# Minibinder design against an ActC domain protein

The target is an ActC domain protein from Alphaproteobacteria, possibly one domain of the full protein.

Target sequence: MDLNYRRLGTQDVAAWRALMLEGTRDFPLGFLQSAAEVQALSGERCREILGYGALRGVFRQDALLGLCGYRPQMFARMAHRVELGPFYVTRKAQGTGVADRMMAGAIAEARSEGRSLVELYVDAENHRAIAFYQRHGFRLLARLPDCVRIDGGARVDLFYRLDLSPRDGA

Starting minibinder, 79 residues: RVAMDIAKDYNLLSLQFLGRKDGLDIYEIRVERKDGEVVIATAAVDPGGRVKKVRFSNAPQTEELVQVVKYVIYLHYSR

Backbone model:
């Protein structure tokens, strides 16, 4: 079954919103937005967000199985960097290679645009996501205490980076 | 053209919080086109990151420039 990585557009509002609601309700450590904040988004606002073009999805046929924010840095001195997030795969498709396809798509897109660094934040207790990023070559750069608060509780964020440059001496 | 693609024609020079007025966050945004022209905008933004009003001090308000400003603000409120 072919998995298709593409940019999400305004035609994808219903699927995107449903997957965001699932993720924020079931896996809140993977998101800065709360389920309540996602629920409050109007249809008009959802179309506006998707219309910016900063979101990607992985599809099997017409079914959206994974979503990822894809945000190249816009300051000229930072143009070699792209940040990912949120990064979520629907529960039913976890462990089936969808996350790997989504990461491969984002990396290929970054390379095609001449980006040399792919970066992301992950909650320190999100052990499954951390293991996944490490398998894809991401390395920890910083531990950020009290970076995010969920339900009044301080969370630790980890900042990870994947270097796409050829290694010296390779 | 989506805003991300339009934004490829621009460099962000600054994004500066100016203060809060009437429940909105006020920003000054400076972007530079590939031709070197600097465009200066002021944006009023609600707590959810939605731009409610934008004004340009040194350029006509066009749909393209409005999309660039909204995209810059969206990136600022996203992660």
């Amino acid at each position: 079954m072919d998995l298709n990585y593409r940019r999400l557009g305004t035609q994808d509002v219903a699927a995107w919103r449903a997957l965001m609601l699932e993720g924020t309700r079931d896996f809140p450590l993977g998101f800065l937005q709360s389920a309540a904040e996602v629920q409050a988004l109007s249809g008009e606002r959802c179309r506006e967000i998707l219309g910016y073009g900063a979101l990607r999805g992985v599809f099997r046929q017409d079914a959206l199985l994974g979503l990822c924010g894809y945000r190249p840095q816009m300051f000229a001195r930072m143009a070699h960097r792209v940040e990912l997030g949120p990064f979520y795969v629907t529960r039913k498709a976890q462990g089936t290679g969808v996350a790997d396809r989504m990461m491969a798509g984002a990396i290929a897109e970054a390379r095609s645009e001449g980006r040399s660094l792919v970066e992301l934040y992950v909650d320190a207790e999100n052990h499954r996501a951390i293991a996944f990023y490490q398998r894809h070559g991401f390395r920890l750069l910083a531990r950020l205490p009290d970076c995010v608060r969920i339900d009044g509780g301080a969370r630790v964020d980890l900042f990870y980076r994947l270097d796409l440059s050829p290694r010296d001496g390779a | 053209r989506v805003a991300m693609d339009i934004a490829k024609d621009y460099n962000l020079l600054s994004l500066q919080f100016l203060g809060r007025k009437d429940g909105l966050d006020i920003y000054e945004i400076r972007v530079e086109r590939k031709d070197g022209e600097v465009v200066i905008a002021t944006a009023a933004v609600d707590p959810g990151g939605r731009v409610k009003k934008v004004r340009f001090s040194n350029a006509p308000q066009t749909e393209e420039l409005v999309q660039v400003v909204k995209y810059v603000i969206y990136l600022h409120y996203s992660r």

All structures and outcomes here are computed predictions rather than measurements.

## The site

The binder's first helix begins against target Y52, G53 and A54, close to target R7. Its first strand runs beside the target loop of M74, F75 and A76. Its second helix lies across target E48, I49, Y52 and M74, and its tail reaches target R71 and Y121.

## The first helix and outlying contacts

Trial 1 makes the binder mutations D5->P/L12->K/R50->V. D5 forms a salt bridge with target R7, and R50 with target E44 and E48. L12 rests against target M74 and F75 and shares a backbone hydrogen bond with M74. Due to these mutations, the predicted interaction is severely undermined, and they are dropped. The variant cannot be placed reliably on the target, so its contacts are unknown, and no single mutation can be blamed.

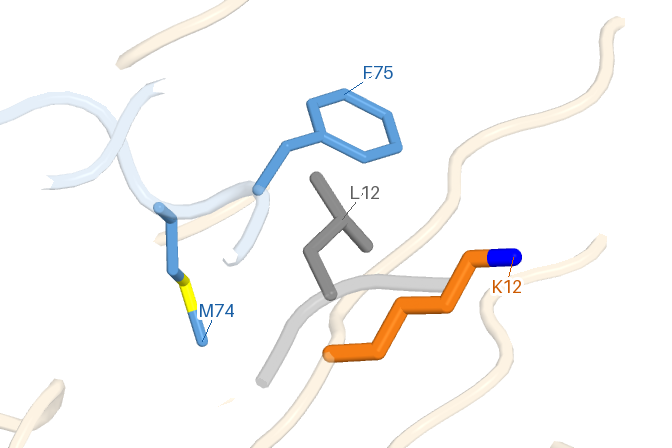
L12->K near target M74 and F75, with the variant laid onto the earlier design's pose, the old side chain gray, the new one orange and target residues blue. Throughout, dashed lines are the polar contacts of just the one model drawn; some don't hold up in repeat predictions, and the text doesn't count them.

Trial 2 combines K8->A/R50->E/Q61->E. Binder K8 pairs with target E113, R50 bridges to target E44 and E48 beside the like-charged R45, and loop residue Q61 has no lasting contact. The variant is predicted to bind more strongly and becomes the best design so far. Neither A8 nor E61 holds the target, E50 lies against target R45 though close to E48, and binder A3 gains a backbone hydrogen bond with target G51. Relief of repulsion from R45 may outweigh the lost salt bridges, but the mutations are not tested separately.

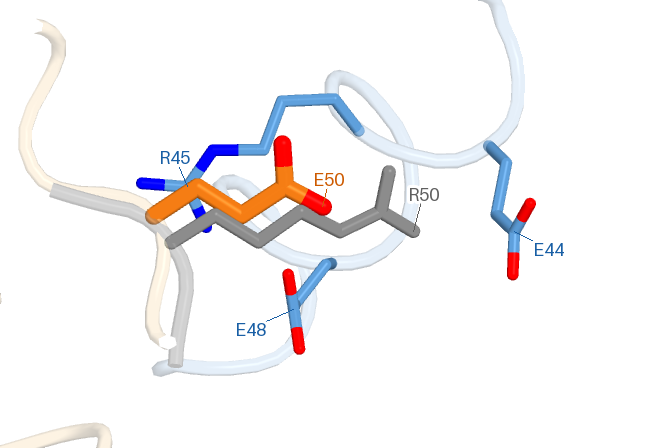
R50->E beside target E44, R45 and E48.

Trial 3 makes V2->T just before the first helix, where valine touches target G53. V2->T appears beneficial to predicted binding and is carried forward. Threonine keeps that contact and hydrogen-bonds to target R7, while binder M4 now reaches target P72. The hydroxyl likely gives the arginine a partner with little change in bulk.

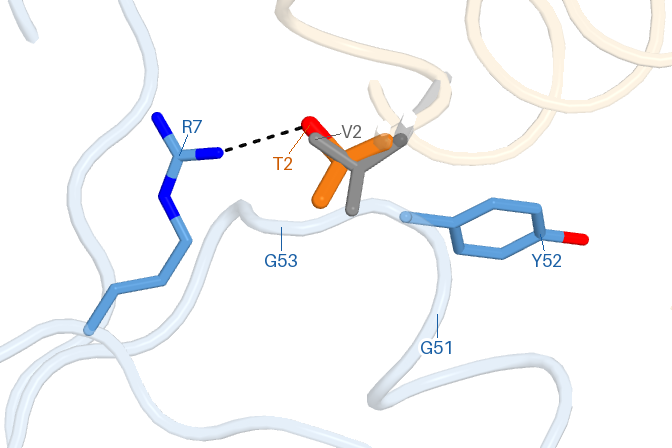
V2->T with target R7, G51, Y52 and G53.

## Around the target's M74 loop

Trial 4 tests A3->I/L12->I/V72->I. Binder A3 touches target Y52 and bonds to the G51 backbone, L12 holds target M74 and F75, and V72 meets M74 from the second helix. Due to the three isoleucines, the modelled interaction is undermined, and none is kept. Each retains its packing partners, but the backbone hydrogen bonds at positions 3 and 12 disappear. Either loss could contribute.

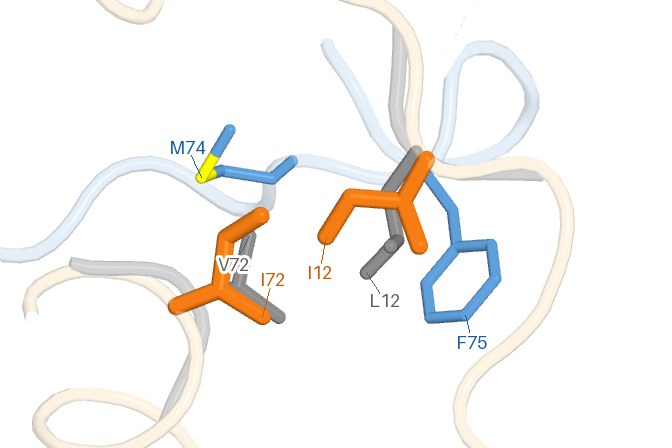
L12->I and V72->I beside target M74 and F75.

Trial 5 makes V31->F in the second strand, where valine only grazes target M74. The variant is expected to bind about as strongly as the best design so far, so V31 stays. Phenylalanine finds no consistent target contact, suggesting that this position is peripheral to the interface.

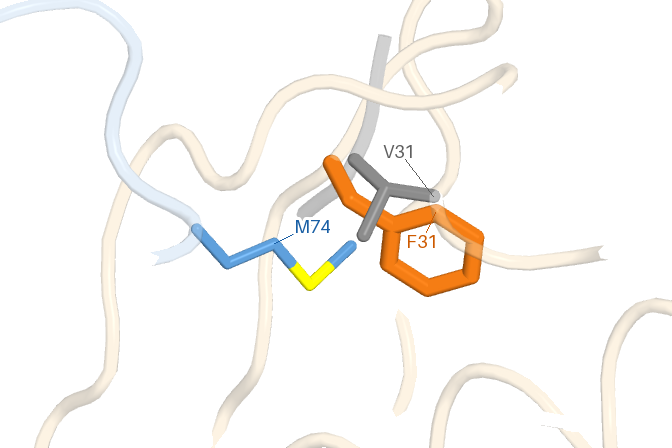
V31->F near target M74.

Trial 6 takes L12->I alone, replacing the leucine that sits against target M74 and F75 and bonds to the M74 backbone. L12->I appears detrimental to predicted binding and is discarded. Again the packing survives and the hydrogen bond does not. Isoleucine branches closer to the main chain, which may disturb the alignment of the two backbones and could account for the setback in trial 4.

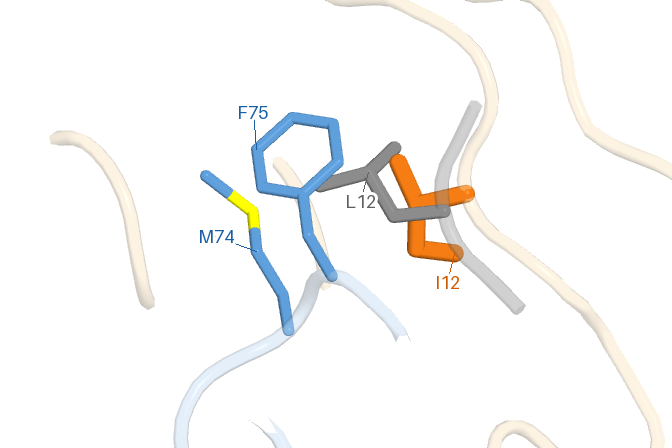
L12->I against target M74 and F75.

## Around target Y52 and R7

Trial 7 makes M4->E in the first helix. Methionine lies against target G53, A54 and P72, with a backbone hydrogen bond to Y52. Due to M4->E, the computed interaction is greatly weakened, and the mutation is rejected. Glutamate forms salt bridges with target R7 and R56, but leaves A54 and P72 and sits near E109 and E113. Binder A3 also loses its bond to target G51. Repulsion and the cost of shedding water from a charge may exceed what the salt bridges return.

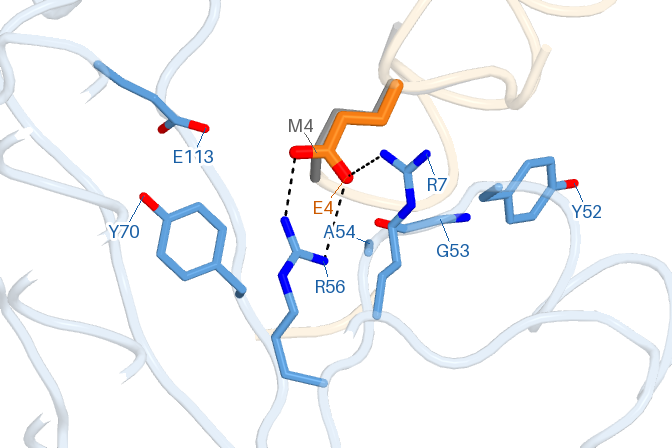
M4->E among target R7, Y52, G53, A54, R56 and E113.

Trial 8 tests T2->E, replacing the threonine that hydrogen-bonds to target R7 and touches G53. The T2->E variant is predicted to bind about as strongly, and T2 remains. Glutamate makes a salt bridge with target R7 and rests on G51 and G53. One polar link to the arginine seems to substitute for another.

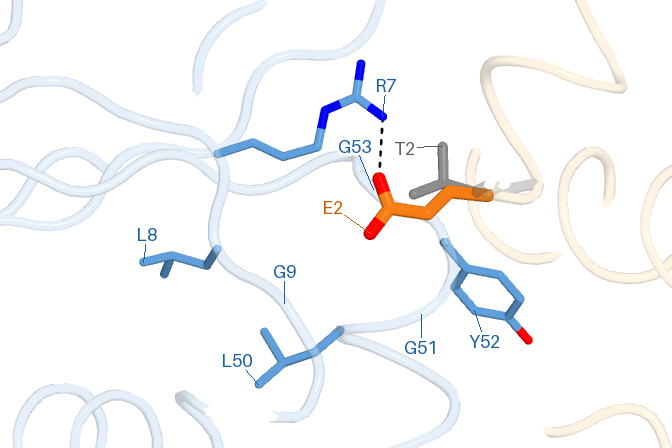
T2->E with target R7, G51, Y52 and G53.

Trial 9 makes Y71->F in the binder's second helix, where tyrosine leans on target Y52. Y71->F appears inconsequential for predicted binding and is not adopted. Phenylalanine also touches target A54, P72 and M74, but binder S78 loses contact with target R71. The gains and losses may cancel, and the hydroxyl seems dispensable.

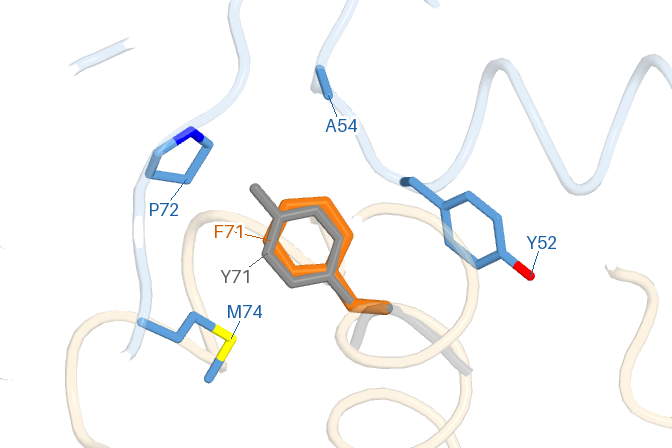
Y71->F with target Y52, A54, P72 and M74.

Trial 10 tests M4->Q, replacing the methionine that contacts target G53, A54 and P72 and bonds to the Y52 backbone. Due to M4->Q, the predicted interaction is reinforced, giving a new best design so far. Glutamine keeps the Y52 bond and G53 contact, and adds hydrogen bonds to target R56 and the backbone of target Y70. Binder A3 switches its backbone bond from target G51 to Y52. An amide both donates and accepts hydrogen bonds, so it likely satisfies these polar groups without bringing in a charge.

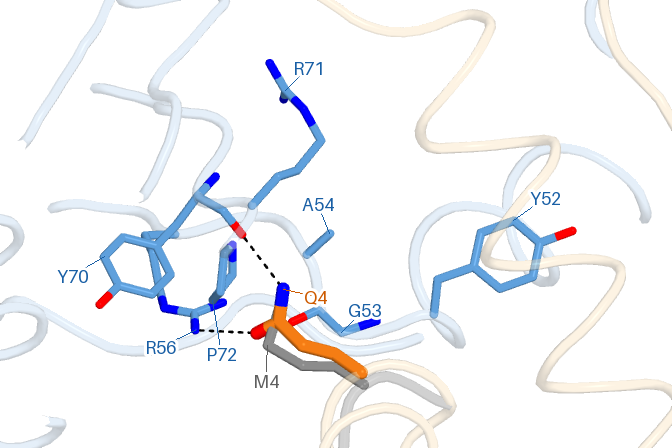
M4->Q among target Y52, G53, A54, R56, Y70 and P72.

## The first strand and first helix

Trial 11 makes L13->E in the first strand, where leucine just brushes target F75. The variant is expected to bind about as strongly, so L13 is retained. Glutamate's contact with F75 is equally faint, which may explain why so different a side chain matters so little.

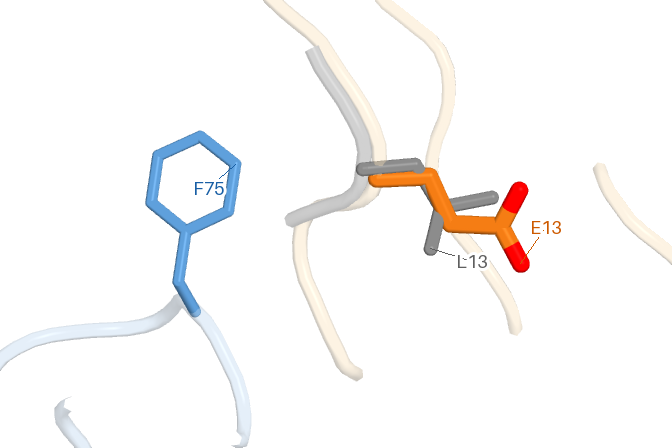
L13->E near target F75.

Trial 12 tests Q4->K. Glutamine hydrogen-bonds to target R56 and the backbones of Y52 and Y70. Q4->K appears highly detrimental to predicted binding, and Q4 stays. Lysine gains a salt bridge with target E113, but gives up the bonds to R56 and Y70 and puts a positive charge beside R56. Together with trial 7, this suggests a pocket of mixed charge in which either sign meets repulsion.

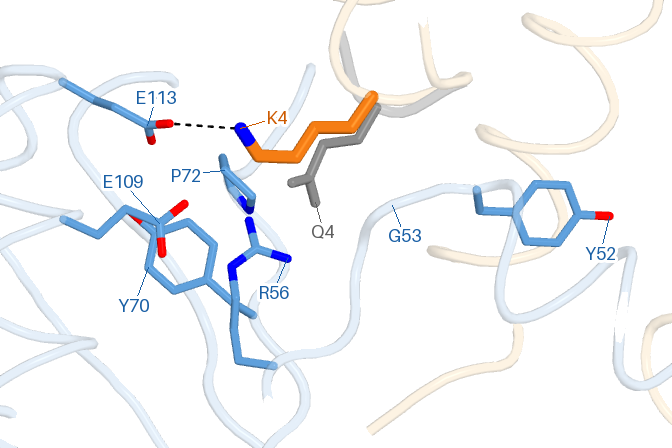
Q4->K among target Y52, R56, Y70, P72 and E113.

Trial 13 takes D5->P alone, replacing the aspartate paired with target R7. Due to D5->P, the modelled interaction is badly undermined, and D5 is kept. Proline makes no stable contact, binder T2 loses its bond to target R7 and its contact with G53, and binder A3 loses its backbone bond to target Y52. Beyond removing a salt bridge, the rigid proline probably distorts the start of the helix. It may have contributed to the result of trial 1.

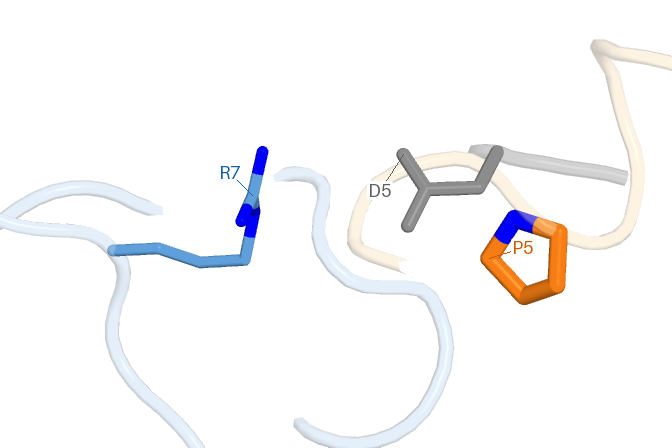
D5->P beside target R7.

## The binder's tail

Trial 14 makes S78->D, where serine sits against target R71. The S78->D variant is predicted to bind less strongly and is set aside. Aspartate hardly reaches R71 and forms no salt bridge with it. Nearby target E83 might disfavor another acid, though the contacts do not establish this.

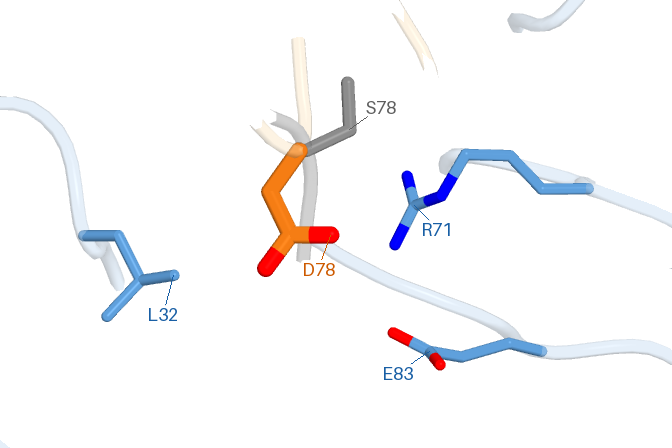
S78->D with target L32, R71 and E83.

Trial 15 tests R79->P at the binder's C terminus, where arginine lies against target Y121 and pairs with D157. R79->P appears detrimental to predicted binding and is not kept. Proline instead touches target L32 and makes a hydrogen bond from its backbone to target R71. These contacts apparently do not make up for the lost salt bridge and aromatic packing.

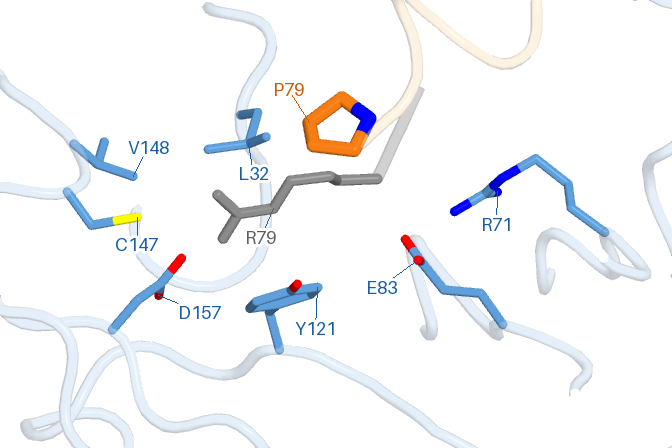
R79->P with target L32, R71, Y121 and D157.

## The whole interface

The best design overall comes from trial 10. It carries V2->T/M4->Q/K8->A/R50->E/Q61->E, has a confidently modelled interface, and is predicted to bind far better than the starting design.

Final sequence: RTAQDIAADYNLLSLQFLGRKDGLDIYEIRVERKDGEVVIATAAVDPGGEVKKVRFSNAPETEELVQVVKYVIYLHYSR

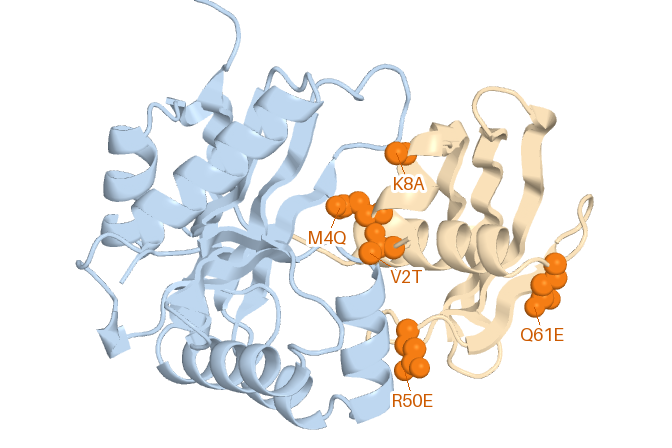
The final complex, with the target pale blue, the binder pale orange and side chains that differ from the start as orange spheres.

At the binder's N terminus, the predictions favor a polar network. Position 2 does best with a partner for target R7, either threonine or glutamate, and D5 engages the same arginine. Position 4 favors neutral glutamine, which bonds to target R56 and the Y70 backbone.

At the target's M74 loop, the predictions favor leucine at binder position 12, with its backbone hydrogen bond intact. In the tail, they favor a small, neutral serine at 78 against target R71, and arginine at 79 to reach target Y121 and D157.

The binder's second helix supplies K70 for a salt bridge with target E48, while Y71, V72, Y74 and L75 form a largely nonpolar face over target I49, Y52 and M74. Either tyrosine or phenylalanine serves at 71. Binder E50 may suit target R45, though it is only tested in combination, and positions 13 and 31 are indifferent to the mutations tried.

The predictions disfavor either charge at binder position 4, proline at 5 or 79, isoleucine at 12 and aspartate at 78. They also caution against trading existing contacts for a salt bridge that places the new side chain beside a like charge.